Mutational analysis of a nanobody designed against an acyl carrier protein

The target is an acyl carrier protein from Nitrospirota, or possibly one domain of it.

Target sequence: MAPDLTIAERIRTELAKRLKRDVSAIQPHHSLRNDLGLDSADAIELVFYLEEAFDFEVPDLDFRKFTTVSEVIAYVEGRLKTA

Starting nanobody (VHH), numbered sequentially along the chain: EVQLVESGGGLVQPGGSLRLSCAASGRTSSIFAMAWFRQAPGQEREFVAGIRWDGDNTLYADSVRGRFTNSRDNSKNTLYLQMNSLRAEDTAVYYCAAFPRRSGYSEGGTPLDNYWGQGTLVTVSS

This is the structural model for those sequences.
Amino acid sequence: MAPDLTIAERIRTELAKRLKRDVSAIQPHHSLRNDLGLDSADAIELVFYLEEAFDFEVPDLDFRKFTTVSEVIAYVEGRLKTA
Amino acid sequence: EVQLVESGGGLVQPGGSLRLSCAASGRTSSIFAMAWFRQAPGQEREFVAGIRWDGDNTLYADSVRGRFTNSRDNSKNTLYLQMNSLRAEDTAVYYCAAFPRRSGYSEGGTPLDNYWGQGTLVTVSS
Repeated sequence: MAPDLTIAERIRTELAKRLKRDVSAIQPHHSLRNDLGLDSADAIELVFYLEEAFDFEVPDLDFRKFTTVSEVIAYVEGRLKTA
Repeated sequence: EVQLVESGGGLVQPGGSLRLSCAASGRTSSIFAMAWFRQAPGQEREFVAGIRWDGDNTLYADSVRGRFTNSRDNSKNTLYLQMNSLRAEDTAVYYCAAFPRRSGYSEGGTPLDNYWGQGTLVTVSS
């Protein structure tokens, strides 16, 4: 099965749109808070976007794992493999 | 076109409890999620707890997990925040927010504004 590049591209594109940056400025190692400047309102809006876009509910225990772009991508990819 | 009204704030001693309410009215079918935020003097507004309109799982900030419980009464379009074991650092104006459904939003335009209530003051002091 091919890697799900659409998931990673969709997430990076959404972050780029919210931050008004080119997609190339959104790199996997970037911290959402420290590198991209997302505050807690931005973080929760991102979570609700992911839930709506990918049709799953994020458990509270998983919410605290969202610190870097790559962690968000990996989380979504993992959720869709088990759905 | 969605209005949010918070209530239940007040003065309480450390270790005490309060229950906040947020009544939503208007086009509530347009709501995807609701959340509580708070803002203390001189600080940025911070997320407290949030839940999808159709979901059962509440997301909590680390600072309140285990002490605050979010709940929803869909028959009354009301979100509740039960705050237990209150501490001085919980003193803030608490805001209710509603996040509209964003179907088609990926177009890169300005997003629809979230809806915000006027806030209710919670003071935790001996």

All structures and binding outcomes described here are computed predictions, and none has been measured.

Once the Y105S mutation is introduced, the binder is predicted to bind the target about as before. Tyr105 lies in the binder's CDR3 and has no persistent contact with the target in the starting design, and neither does the serine that replaces it. Removing the aromatic ring therefore appears to cost little in this context. The starting design remains the baseline against which variants are compared.

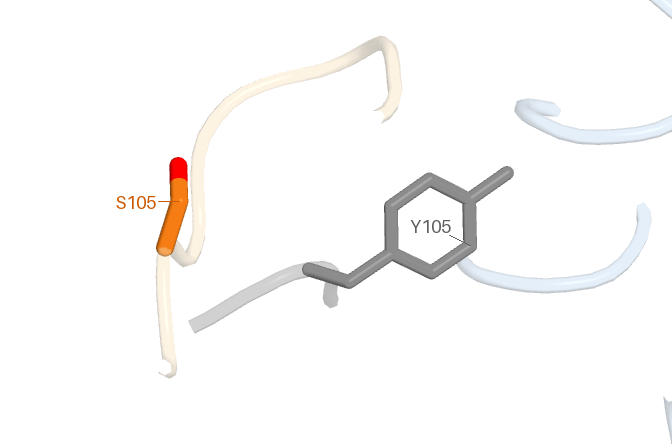
Y105S with the old binder overlaid on the new pose, the old side chain in gray and the new one in orange; target residues, blue in these close-ups, are too distant to be drawn. Only one of the repeated predictions is pictured each time, with dashes for its possible hydrogen bonds; the description keeps to bonds found in a majority of the models.

For mutation S29D, in the binder's CDR1, the predicted affinity is essentially flat. The change replaces a small hydroxyl side chain with a carboxylate, but neither Ser29 nor Asp29 engages the target consistently. The added negative charge seems to find no partner and meet no opposition, and the mutation is not retained.

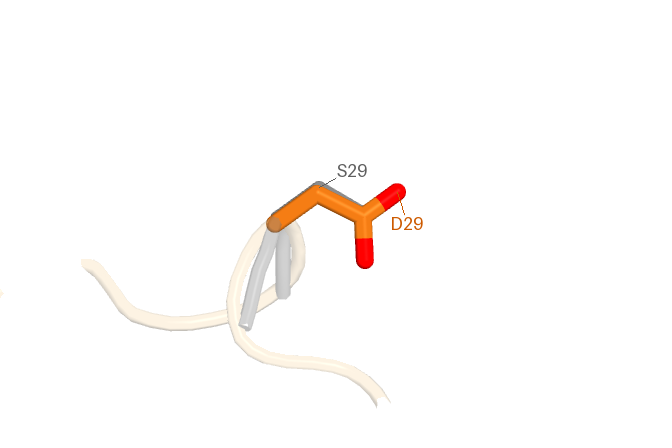
Close-up of S29D, with no target residue near enough to be drawn.

Predicted affinity following G108D, with the baseline as reference, is maintained. Gly108 of CDR3 only grazes the target's Lys17. An aspartate could in principle pair with that lysine, but Asp108 forms no lasting contact. In the binder's framework, Arg45 gains a backbone hydrogen bond to the target's Ser40, and Glu44 is no longer close to the like-charged Asp39 of the target. These shifts bring no clear net gain, and the baseline is unchanged.

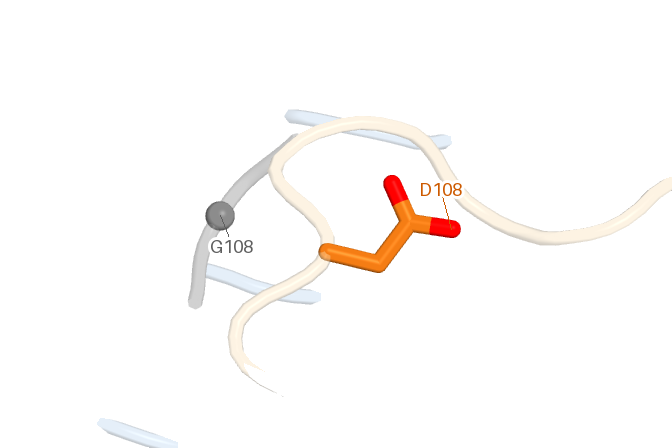
G108D with the old binder overlaid on the new pose and no target residue within drawing range.

With the G108T mutation in place, the binder is expected to hold the target much as the baseline does. The glancing contact with the target's Lys17 again disappears, and the threonine establishes nothing in its place. Since both a charged and a β-branched side chain are tolerated, position 108 probably depends on neither that contact nor the backbone freedom of glycine. Gly108 is kept.

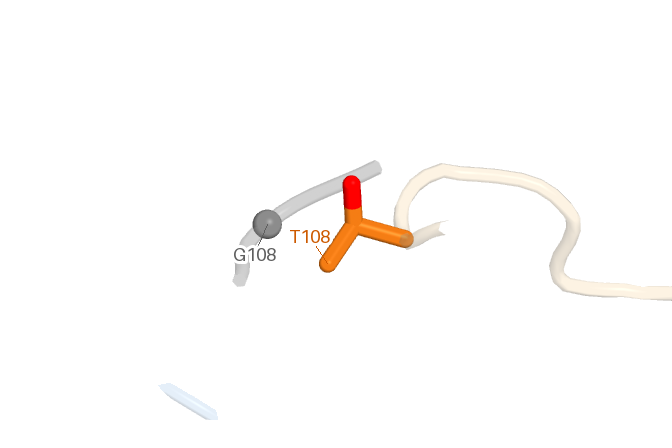
G108T with the old binder overlaid on the new pose, again without any nearby target residue.

Mutation A33G moves the predicted affinity up. In the baseline, Ala33 of CDR1 packs against Phe48, a helical residue of the target, whereas Gly33 only brushes it. The new contacts arise in the binder's CDR3: Phe99 now reaches the target's Ile44, Arg102 forms a salt bridge with the target's Glu45, and Pro111 rests against the target's Arg18. The binder's Glu44 also loses its unfavorable proximity to the target's Asp39. One plausible reading is that removing a methyl group beside Phe48 lets the two surfaces settle together more closely, so that a small local loss is repaid across the interface. The A33G variant becomes the baseline.

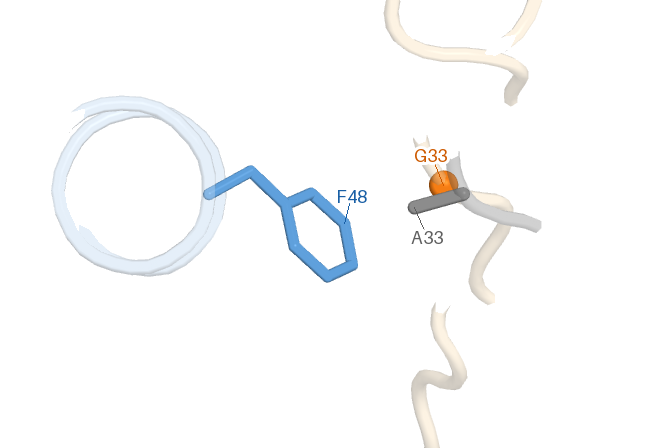
Close-up of A33G beside the target's Phe48.

The modelled affinity after F99N falls far below that of the baseline. Phe99 of CDR3 lies against the target's Ile44, Glu45 and Phe48, neighbors on one face of a helix. With asparagine in its place, no reliable pose is obtained for the complex, so the new contacts cannot be described. A short polar amide is a poor substitute for a phenyl ring against isoleucine and phenylalanine, and the result suggests that this hydrophobic packing helps anchor the binder. Phe99 is retained.

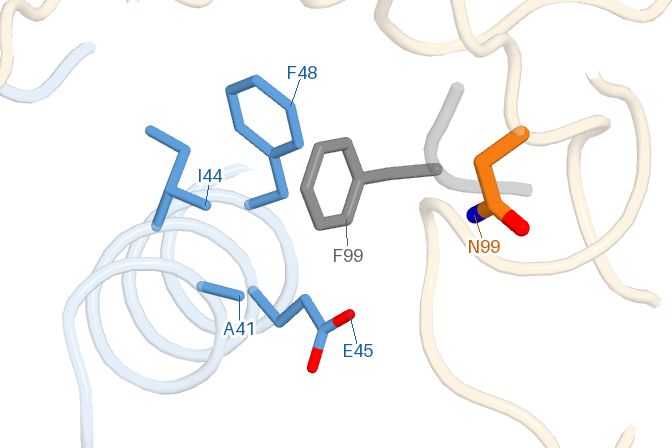
Close-up of F99N with the target's Ala41, Ile44, Glu45 and Phe48.

When S106V is introduced, the binder is predicted to bind about as tightly as before. Ser106 of CDR3 makes only marginal contact with the target's Lys17, and Val106 has no regular contact at all. A more hydrophobic side chain generally helps only if it has a surface to bury itself against, and the valine apparently finds none on the target. The variant is not carried forward.

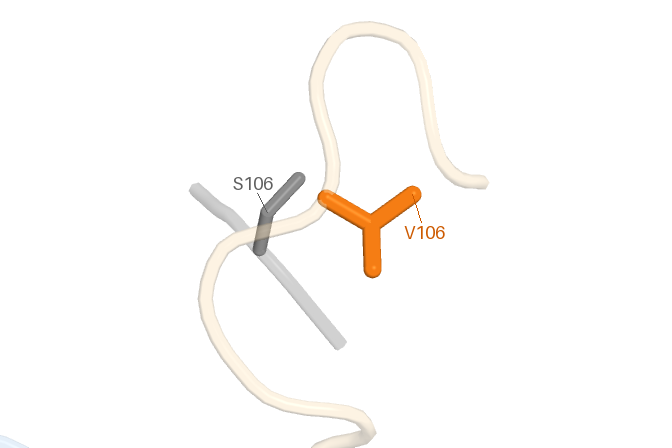
Close-up of S106V, with no target residue close enough to appear.

For mutation Y105W, the predicted affinity is down. In the current baseline, which carries Gly33, the binder's Tyr105 forms a hydrogen bond to the target's Glu14. Tryptophan gives up that bond and instead packs against the target's Glu14 and Tyr49. The binder's Pro111 loses its packing on the target's Arg18, although a like-charge approach between that arginine and the binder's Arg102 is also relieved. The bulkier indole may shift the loop at a cost that its own packing does not recover. Serine was tolerated here when Tyr105 had no steady contact, so the findings argue against extra bulk more than they establish a need for tyrosine. The baseline stands.

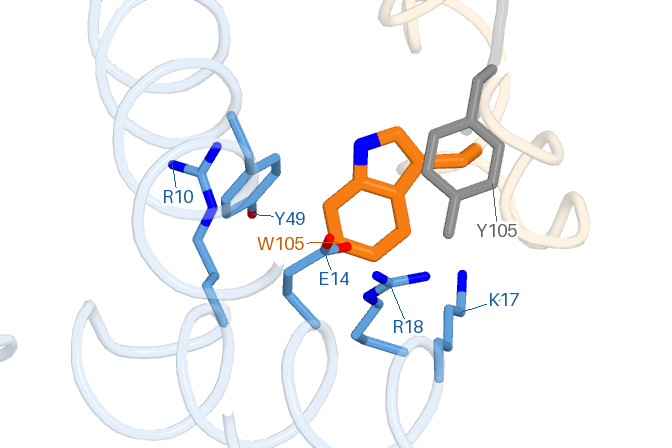
Close-up of Y105W with the target's Arg10, Glu14, Lys17, Arg18 and Tyr49.

Following R102N, the computed affinity is maintained relative to the baseline. Arg102 of CDR3 has a mixed environment on the target: it forms a salt bridge with Glu45, packs against Glu52 and makes a backbone hydrogen bond to it, but also sits near the positively charged Arg18. Asn102 preserves only the backbone hydrogen bond. The loss of attraction may be offset by the loss of repulsion, or both may be weak. In either case, the salt bridge that appeared with A33G seems dispensable. The baseline keeps Arg102.

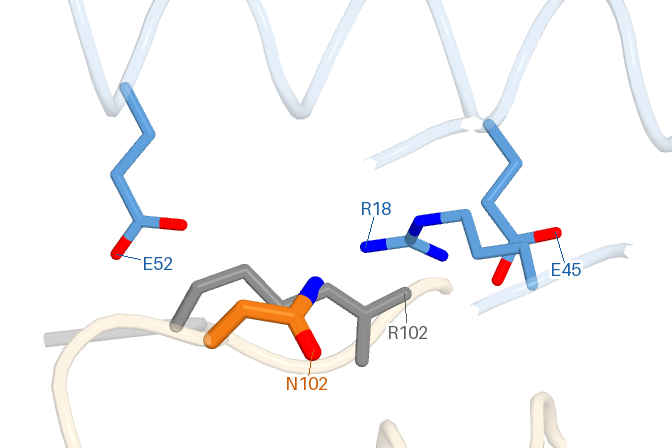
Close-up of R102N with the target's Arg18, Glu45 and Glu52.

Once G109D is made, the binder is expected to bind the target much as it did. Gly109 of CDR3 forms a backbone hydrogen bond to the target's Lys17, while Asp109 makes only slight contact with that lysine and forms no salt bridge. The binder's Arg102 switches its ionic partner on the target from Glu45 to Glu14 and packs against the target's Tyr49. This part of the loop appears able to exchange one set of polar contacts for another at little cost. The mutation is not adopted.

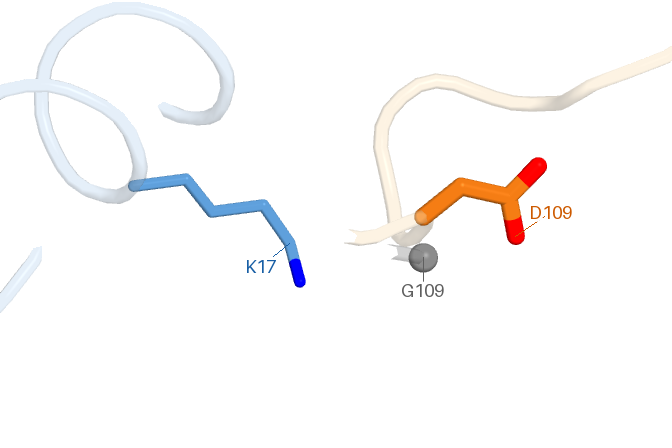
Close-up of G109D beside the target's Lys17.

Mutation F99L brings the predicted affinity down. Leucine still packs against the target's Glu45 and Phe48 but, unlike phenylalanine, does not reach Ile44. In the framework, the binder's Trp116 loses contact with the target's Ala41, the salt bridge from the binder's Asp62 to the target's Arg64 is lost, and the binder's Glu44 again approaches the target's Asp39. New packing of the binder's Asn57 against the target's Pro59 does not make up the difference. Leucine fares better than asparagine, but hydrophobicity alone seems insufficient without the reach and flat face of a ring. Phe99 stays.

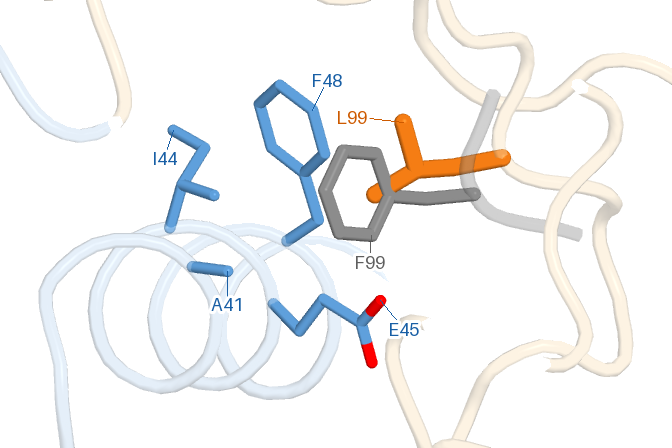
Close-up of F99L with the target's Ala41, Ile44, Glu45 and Phe48.

Predicted affinity following N114I, with the baseline as reference, increases. Asn114 of CDR3 was hydrogen-bonded to the target's Glu45 in the starting design, but in the current baseline it is only loosely in contact with that residue. Ile114 packs against Glu45, with no contacts gained or lost elsewhere. Although glutamate ends in a charge, its methylene groups offer nonpolar surface, and an isoleucine probably uses that surface better than an amide that has lost its hydrogen bond. The variant carrying both A33G and N114I becomes the baseline.

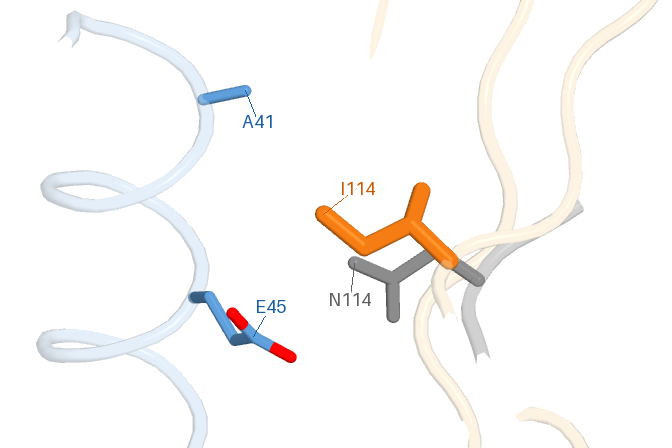
Close-up of N114I with the target's Ala41 and Glu45.

With P100A introduced, the binder is predicted to bind the target more loosely. Neither proline nor alanine at this CDR3 position has a sustained contact with the target, so the effect appears indirect. The binder's Arg102 loses its backbone hydrogen bond to the target's Glu52, with which the binder's Arg101 now forms a salt bridge, and the binder's Pro111 no longer packs against the target's Lys17. In CDR2, Asn57 replaces Arg52 against the target's Glu57, and Arg52 gains a hydrogen bond to the backbone of the target's Phe56. Proline restricts backbone rotation, and directly after Phe99 it may hold the loop in a productive shape. Pro100 is retained.

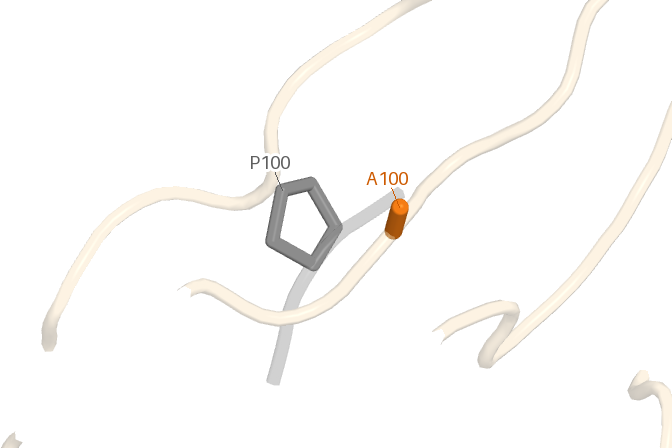
Close-up of P100A, with no target residue near enough to be shown.

For mutation F99T, the predicted affinity is sharply down. The binder's Thr99 forms a hydrogen bond to the target's Glu45 and still packs against Glu45 and Phe48, but contact with the target's Ile44 is lost. The binder's Arg52 also comes away from the target's Phe48, while gaining a hydrogen bond to the backbone of the target's Phe56. The binder's Phe47 and Leu59 gain packing on the target's Ser40 and Val47, respectively. These additions do not rescue the variant. As with asparagine, a small polar side chain seems unable to cover the hydrophobic patch, even when it finds a hydrogen bond. The baseline is unchanged.

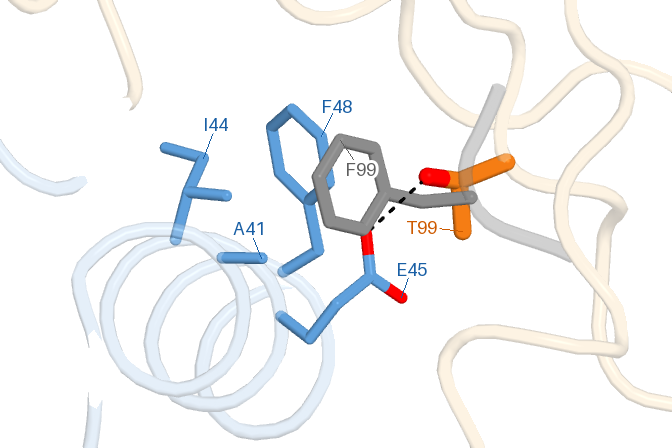
Close-up of F99T with the target's Ala41, Ile44, Glu45 and Phe48.

After F99Y, the modelled affinity is maintained at about the baseline level. Tyrosine reproduces the packing of phenylalanine against the target's Ile44, Glu45 and Phe48 and adds a hydrogen bond to the backbone of the target's Ala41. The binder's Arg102 also gains a salt bridge with the target's Glu14. Neither polar addition yields a clear benefit, perhaps because such groups must give up water to form their bonds. Together with the asparagine, leucine and threonine variants, this points to the aromatic ring as the important feature at position 99. The baseline keeps phenylalanine.

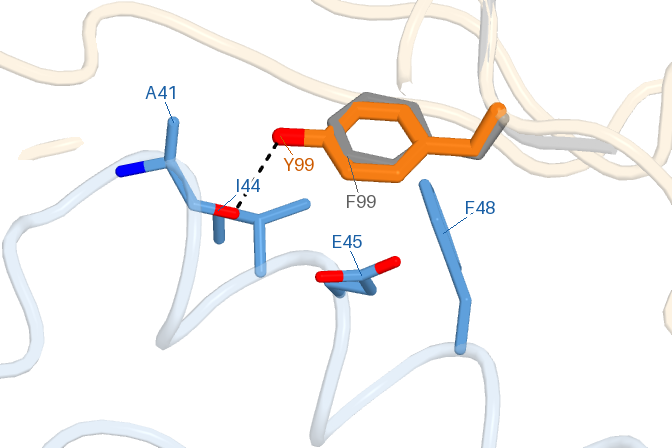
Close-up of F99Y with the target's Ala41, Ile44, Glu45 and Phe48.

Once S103R is introduced, the binder is expected to bind the target about as before. Despite the acidic character of the target surface, Arg103 of CDR3 finds no stable partner there, just as Ser103 has none. Elsewhere in the loop, Arg102 gains a salt bridge with the target's Glu14, and Glu107 gains a backbone hydrogen bond to the target's Lys17. Polar contacts in this region again change without a clear effect on the outcome, and the mutation is not kept.

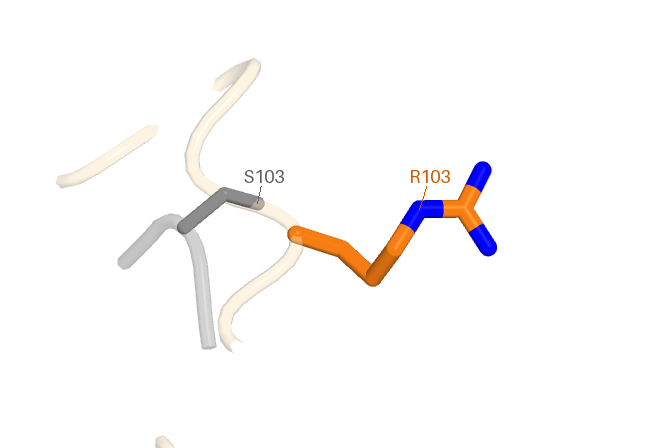
Close-up of S103R, with no target residue within drawing range.

Mutation S29D, now made in the baseline carrying Gly33 and Ile114, leaves the predicted affinity flat. As in the starting design, neither serine nor aspartate at this CDR1 position maintains contact with the target. The two adopted mutations have apparently not brought it into the interface, and Ser29 is retained.

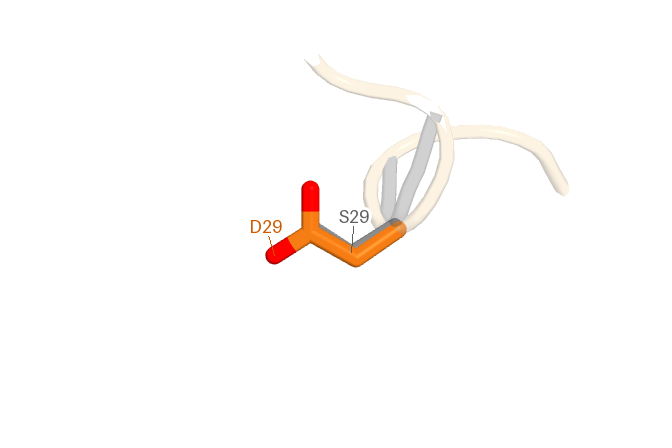
Close-up of S29D in the updated baseline, with no target residue near enough to be drawn.

The best design overall carries A33G and N114I. It is predicted to bind far better than the starting nanobody, although its modelled interface is only moderately confident.

Final sequence: EVQLVESGGGLVQPGGSLRLSCAASGRTSSIFGMAWFRQAPGQEREFVAGIRWDGDNTLYADSVRGRFTNSRDNSKNTLYLQMNSLRAEDTAVYYCAAFPRRSGYSEGGTPLDIYWGQGTLVTVSS

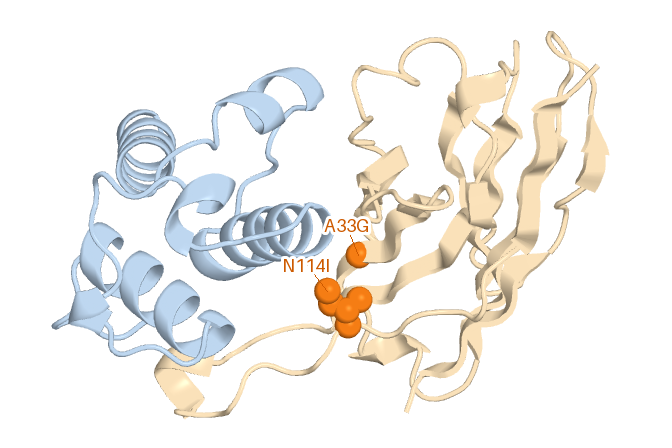
The whole final complex, with the target in pale blue, the binder in pale orange and the positions that differ from the start as orange spheres.

The predictions favor a binder that closely covers the target's helical face at Ile44, Glu45 and Phe48. This calls for an aromatic ring at binder position 99, either phenylalanine or tyrosine, followed by proline at 100, which probably supports the loop. Glycine is favored over alanine at 33, beside the target's Phe48, and isoleucine over asparagine at 114, against the target's Glu45.

Around this center, the binder's Phe32, Phe37, Phe47 and Trp116 provide further aromatic packing, on a target surface that includes Ala41, Ile44, Phe48 and Phe63. The binder's Glu44, Arg52 and Arg65 form salt bridges with the target's Arg33, Glu51 and Asp60, respectively, and hydrogen bonds involving the backbone reach the target's Ser40, Glu52, Val58 and Asp60. The framework and CDR2 residues, like Phe32, were not mutated, so their importance is inferred from the model alone.

The predictions disfavor small polar residues at binder position 99 most strongly, and also leucine at 99, alanine at 100 and tryptophan at 105. The substitutions tried at 29, 102, 103, 106, 108 and 109 are roughly neutral. For this target, close packing at the center of the site is predicted to matter more than added charges or hydrogen bonds at its edge.